The starting design is a 68-residue helical minibinder set against a SnoaL-like domain-containing protein from Lujinxingia. Every structure and binding outcome here is computed, and none has been measured.

Target sequence: MSMSAKDFLRAYNDAFIEPDVDFLVSHTSEDIRWEMVGETVIEGRAAFQEALSQMEGSTTLEMNVDTLYVTDGRGTVSGTMRTLSALGEEYHFAFCDLYEFEGDSELRVTKLTAYVITLTET

Starting binder sequence: SEKEREVEKVRKKFEEIEKKIEEKGKDPERFRKARDKALEFMKKGEPPSLMDIFYQANVVNVAEEILQ

The two are predicted to dock like this:
Amino acid sequence: MSMSAKDFLRAYNDAFIEPDVDFLVSHTSEDIRWEMVGETVIEGRAAFQEALSQMEGSTTLEMNVDTLYVTDGRGTVSGTMRTLSALGEEYHFAFCDLYEFEGDSELRVTKLTAYVITLTET
Amino acid sequence: SEKEREVEKVRKKFEEIEKKIEEKGKDPERFRKARDKALEFMKKGEPPSLMDIFYQANVVNVAEEILQ
């Protein structure tokens, strides 16, 4: 089974919604670098999995993908999302995620650099 | 301030959870460590960020493990 790089990136981004931890971890390199710009850097597949497990208890209420581009092992996904926190508070974000991935028949993400900005409600 | 108001709202919700742990006779130490980390991170940021949501989820998950 061979997905296009665009289909892969869309599936990978969609996997954050549930989240589908098994899909995300199995399509991530051992040396994955996940940076949330201005906040933290998560390095390694084990730390990546732990961070995803910590998201349990929050809920993605809505995700809108505004842009999705892929070229030569790199990709960008941007849009907005609404979340319900584990404490029952609703938040609204804009995001721009920069991906690097490797492979040919089976792709794996090696770097995810996320720019996430909290949007205020009026 | 708006930041202080947001932190206080979260702190009060954590206090309610801590009370439940203590009422059940369970050890709140793991919960308190997670709570302190989440609150310290939140006090440094404005407005609340996606990482605040992750830290808050972790605190609730720890509480649920303790209570069940």

The binder's third helix supplies the hydrophobic centre of the interface. Its Leu50 and Ile53 rest on target strands around Tyr91, Phe93 and Val116, while its Met51 and Phe54 meet target Met36. In the preceding loop, binder Pro47 and Pro48 lie by target Thr118, and binder Ser49 hydrogen-bonds to target Glu39. The first helix reaches target Leu87 and Glu89.

## Trial 1: D52G

Should D52G, in the third helix, go into the affinity-maturation round?

Result: No; it is predicted to undermine binding. Neither aspartate nor glycine holds a steady target contact here. Neighbouring contacts shift, and binder Pro48 loses its backbone hydrogen bond to target Thr118. Glycine's flexibility may loosen the helix that positions these neighbours.

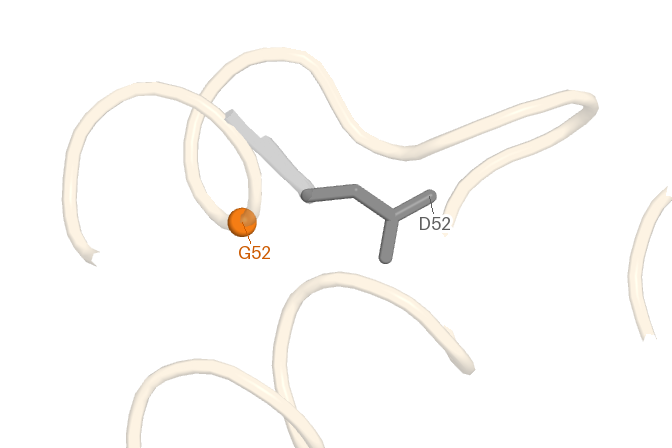
D52G is shown with the old side chain gray and the new residue orange; target residues, blue in close-ups, are too distant to appear. Here and below, any dashes link polar atoms that lie close in one sampled model; the text follows the consensus of the predictions, so the two can differ.

## Trial 2: I53H

Does the I53H variant outperform the best design so far?

Result: No; it is expected to underperform. Binder Ile53 lies against target Ser85, Tyr91 and Phe93. Histidine keeps these partners, reaches target Leu84 and hydrogen-bonds to target Thr83. The added contacts may not repay the cost of placing a larger, polar ring against an aromatic patch.

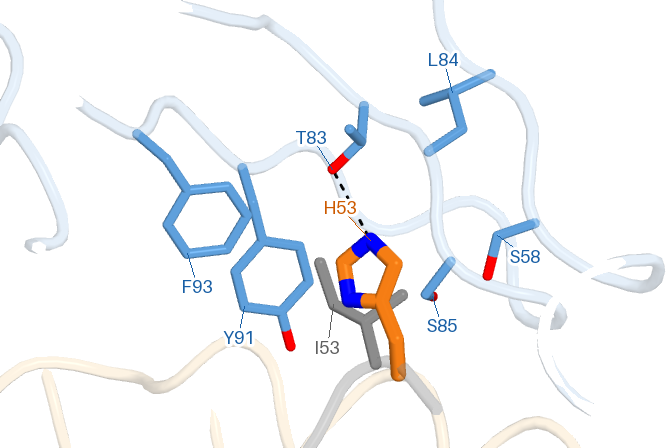
I53H is shown with target Thr83, Leu84, Ser85, Tyr91 and Phe93.

## Trial 3: F54G

How does F54G rate as a change to binding?

Result: Very harmful, the prediction suggests. Binder Phe54 sits against target Met36 and Met55, whose flexible, nonpolar side chains suit an aromatic ring. With glycine, the binder cannot be placed reliably, plausibly because it loses both a hydrophobic anchor and some helix stability.

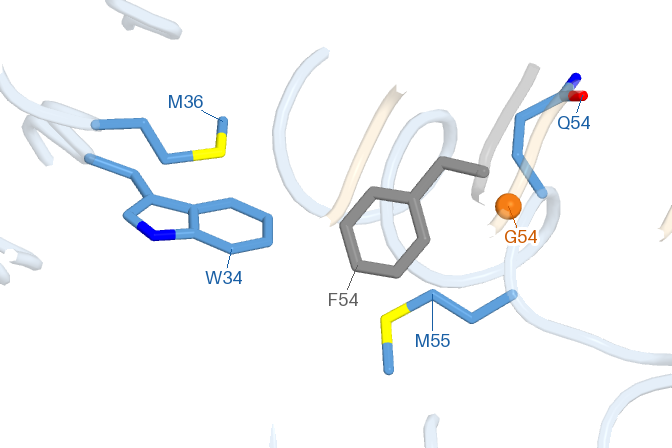
F54G is shown with target Trp34, Met36, Gln54 and Met55.

## Trial 4: I53Y

Does I53Y improve complementarity at the interface?

Result: No, modelled binding becomes far worse. Where isoleucine fits beside target Tyr91 and Phe93, tyrosine yields no dependable bound arrangement. Taken with histidine, this suggests that binder position 53 has little room for a bulky ring.

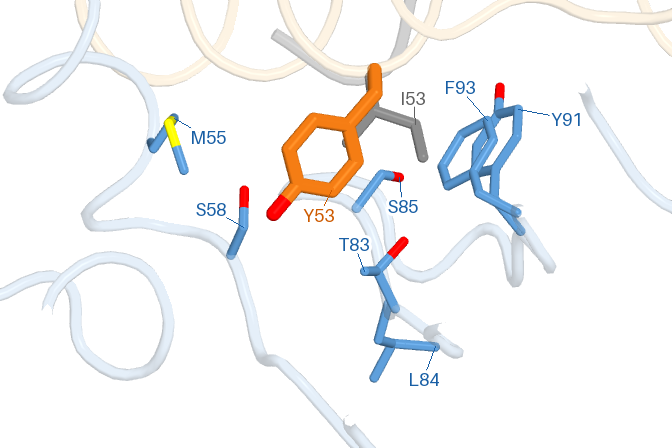
I53Y is shown among target Met55, Thr83, Ser85, Tyr91 and Phe93.

## Trial 5: Q56R

What is the verdict on Q56R?

Result: Strongly detrimental to predicted binding. Binder Gln56, in the third helix, leans on target Leu87. A longer, charged side chain may be hard to accommodate beside that leucine, though the variant's placement is too uncertain to show its contacts.

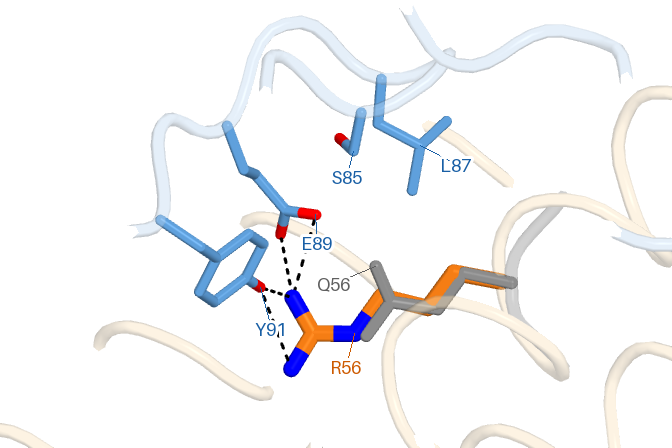
Q56R is shown with target Ser85, Leu87, Glu89 and Tyr91.

## Trial 6: S49G+A57M

Should S49G+A57M be taken into affinity maturation?

Result: No; the pair is expected to weaken binding severely. Glycine removes the hydroxyl that binder Ser49 offers target Glu39, and methionine adds bulk where binder Ala57 only grazes target Gln54 and Ala86. No trustworthy complex emerges, and either edit, or both, could be responsible.

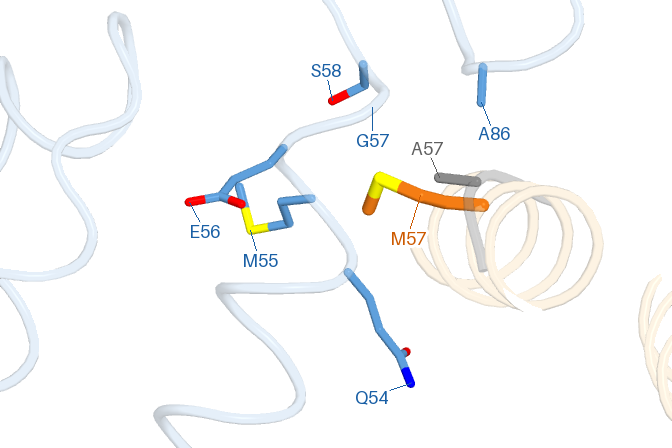
A57M is shown with target Gln54 through Ser58 and Ala86.

## Trial 7: A57P

Would the A57P variant bind better than the best design so far?

Result: No; it is predicted to bind far worse. Alanine brushes target Gln54 and Ala86, whereas proline leaves the binder's position unresolved. Proline lacks the backbone hydrogen a helix needs, so it probably distorts the binder's main contact helix.

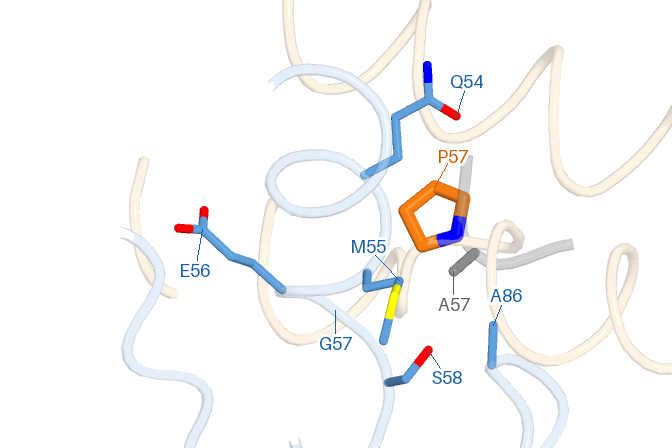
A57P is shown beside target Gln54 through Ser58 and Ala86.

## Trial 8: K9R

How should we rate K9R, in the first helix?

Result: Beneficial, by prediction, and it is carried forward. Both lysine and arginine form a salt bridge with target Glu89, and binder Val10 shifts from target Leu87 to that glutamate. Arginine's broad, flat charged group may pair more effectively with the carboxylate.

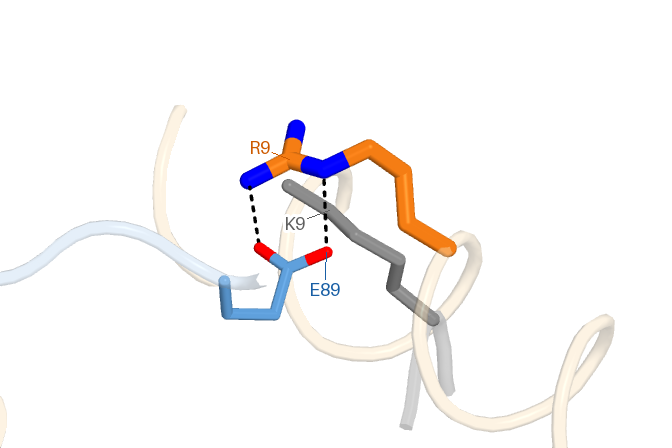
K9R is shown with target Glu89.

## Trial 9: F14M

Does F14M, also in the first helix, improve the fit to the target?

Result: Yes, computed binding improves, and Met14 joins Arg9 in the best design so far. Old and new side chains both touch target Leu87. Binder Glu6 gains contact with target Tyr91 but nears the like-charged target Glu89, which loses its salt bridge to binder Lys13. Flexible methionine may let the helix settle differently, but these mixed changes do not clearly explain the gain.

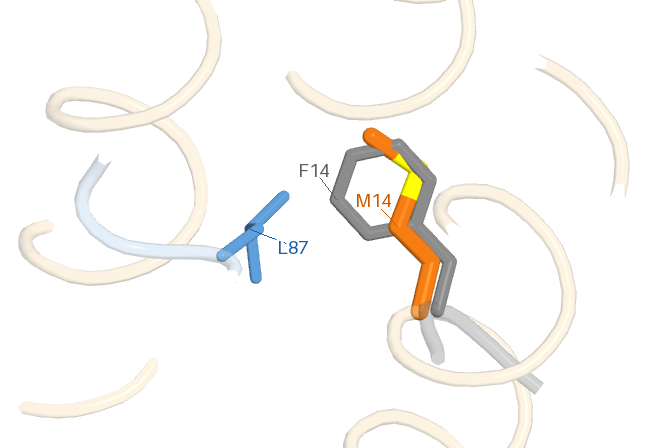
F14M is shown with target Leu87.

## Trial 10: F54W

What is the verdict on F54W?

Result: Detrimental to modelled binding. Binder Phe54 now contacts target Met36, Ala51 and Met55. Tryptophan keeps the Met55 contact and hydrogen-bonds to target Gln54, but gives up the other two. Since glycine also fares poorly, this hydrophobic site seems matched to phenylalanine's size and shape.

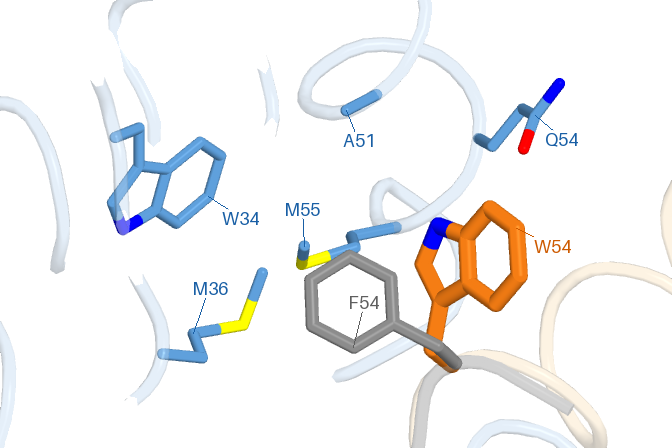
F54W is shown with target Trp34, Met36, Ala51, Gln54 and Met55.

## Trial 11: R9K

Does R9K belong in the affinity-maturation round?

Result: No; it lowers predicted affinity. Binder Arg9 forms a salt bridge with target Glu89, while the restored lysine makes only glancing contact. This reversal, made with binder Met14 in place, supports the idea that arginine's reach and shape suit the glutamate.

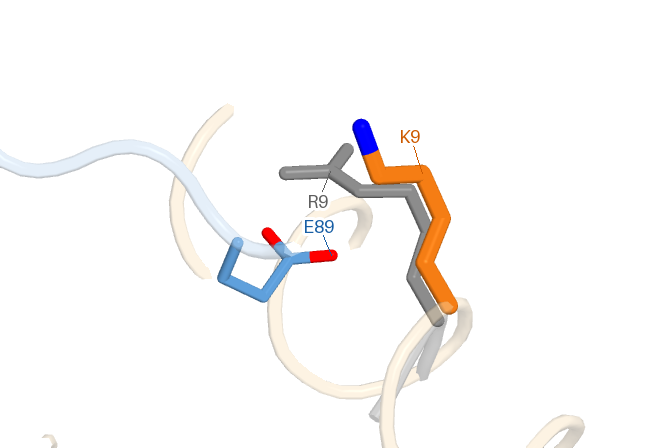
R9K is shown with target Glu89.

## Trial 12: P48E

Can we say that the P48E variant outperforms the best design so far?

Result: No; its computed binding falls far short. Glutamate retains proline's contacts with target Tyr91 and Thr118, including the backbone hydrogen bond, so the contacts say little about why. Proline's rigid ring may hold the loop in shape and offer the tyrosine a better nonpolar surface.

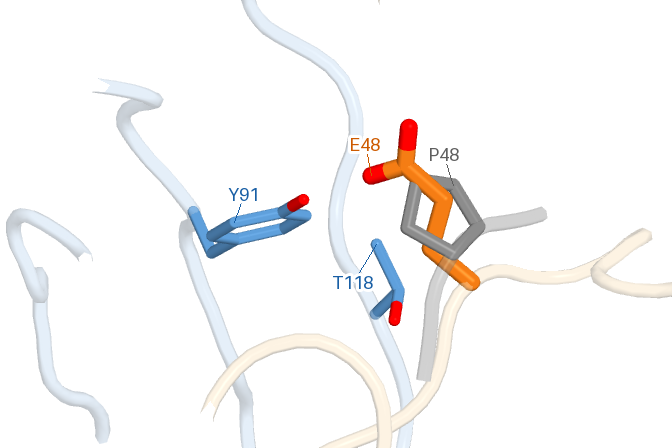
P48E is shown with target Tyr91 and Thr118.

## Trial 13: S49D

How does S49D, in the same loop, rate?

Result: Very harmful, going by the prediction. Binder Ser49 hydrogen-bonds to target Glu39, and with aspartate no convincing bound position is found. Repulsion between the two carboxylates is a likely cause. Both variants lacking this serine fare badly, consistent with a role for its hydroxyl.

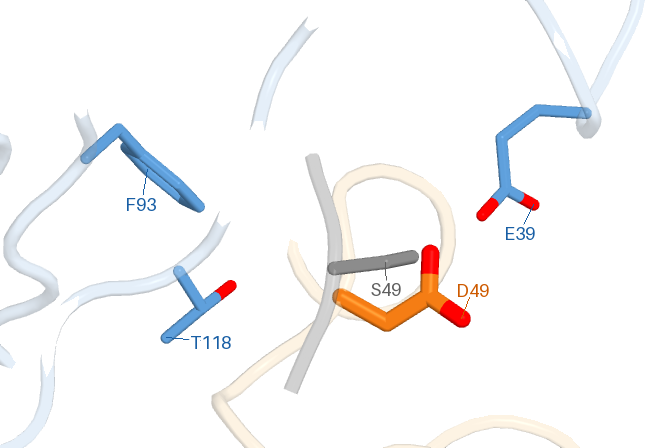
S49D is laid onto the earlier design's pose, with target Glu39, Phe93 and Thr118.

## Trial 14: A57H

Does A57H make the interface more complementary?

Result: No, predicted binding worsens sharply. Binder Ala57 touches target Gln54. Histidine spreads across target Gln54 through Gly57 and Ala86 and makes hydrogen bonds to the target backbone, but binder Ile53, Phe54 and Val59 each lose a contact. Its bulk may push the helix out of its seat, a reading that also fits the variant carrying methionine here.

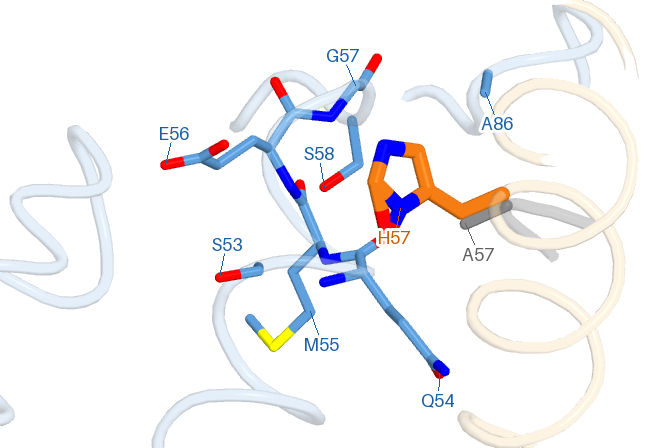
A57H is shown with target Ser53 through Ser58 and Ala86.

## Trial 15: G45R+I53V

What is the verdict on G45R+I53V?

Result: Beneficial to predicted binding, and both edits are carried forward. In the binder's loop, Gly45 has no lasting target contact, whereas Arg45 forms a salt bridge with target Glu39. Binder Val53 keeps isoleucine's contacts with target Tyr91 and Phe93 but releases target Thr83 and Ser85. The gain could come from the new charge pair, the smaller side chain or both.

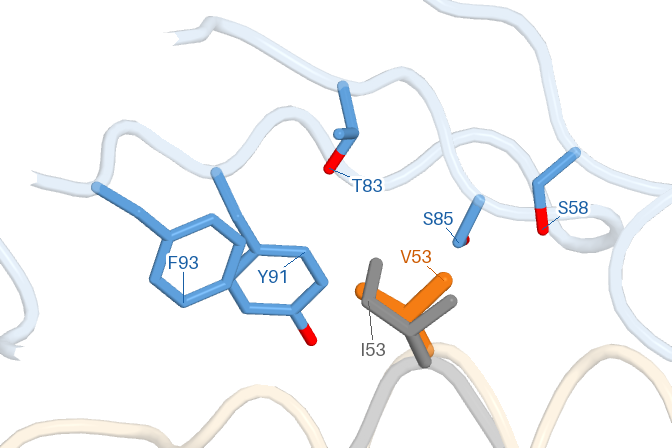
I53V is shown with target Ser58, Thr83, Ser85, Tyr91 and Phe93.

## Trial 16: P47R

Should P47R go into affinity maturation?

Result: Optional; predicted binding is about the same, and proline stays. Binder Pro47 rests against target Thr118, while arginine hydrogen-bonds to that residue's backbone. One modest interaction may simply replace another.

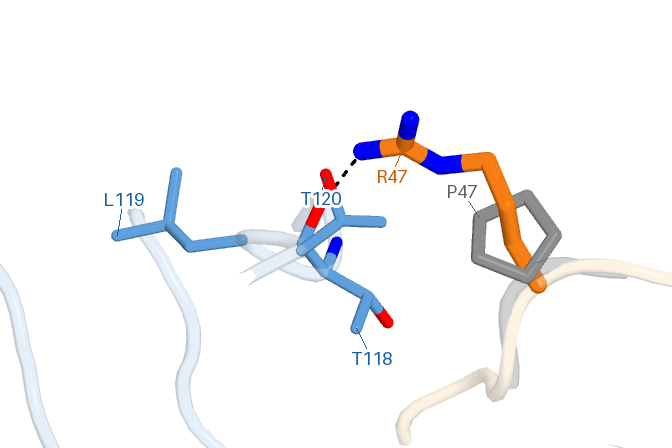
P47R is shown with target Thr118, Leu119 and Thr120.

## The final design

The best design overall carries K9R+F14M+G45R+I53V. It is predicted to bind far better than the starting design, and its interface is modelled with confidence.

Final binder sequence: SEKEREVERVRKKMEEIEKKIEEKGKDPERFRKARDKALEFMKKREPPSLMDVFYQANVVNVAEEILQ

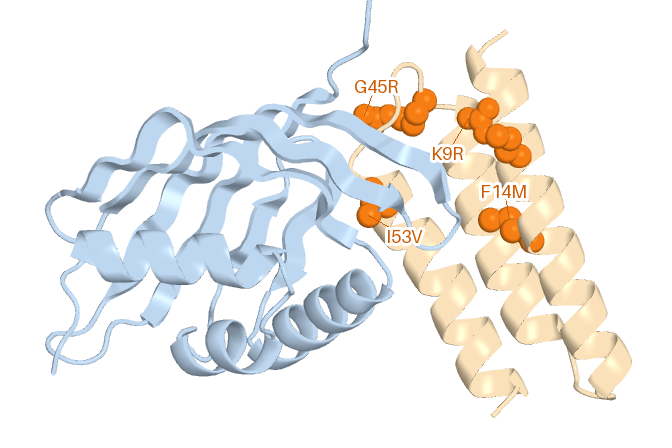
The whole final complex is shown with the target pale blue, the binder pale orange and the side chains that differ from the start as orange spheres.

## What this target wants

The predictions favor a closely fitted hydrophobic centre on the binder's third helix. Binder Leu50 meets target Phe93 and Val116, a compact aliphatic residue at binder position 53 meets target Tyr91 and Phe93, and binder Phe54 meets target Met36 and Met55. Nearby, glutamine is preferred to arginine at binder position 56, and small, helix-friendly alanine suits position 57.

Around that centre, they favor a binder loop with rigid Pro48 by target Thr118 and the Ser49 hydroxyl at target Glu39. Binder Arg45 pairs with the same glutamate, though its benefit is not tested alone. On the first helix, they favor binder Arg9 opposite target Glu89 and binder Met14 against target Leu87.

The predictions argue against glycine or proline in the third helix, bulky rings at binder positions 53 and 57, tryptophan at 54, and acidic residues at 48 or 49. Several variants gain hydrogen bonds yet lose predicted affinity, so preserving the fit of the hydrophobic centre appears to matter more than adding contacts.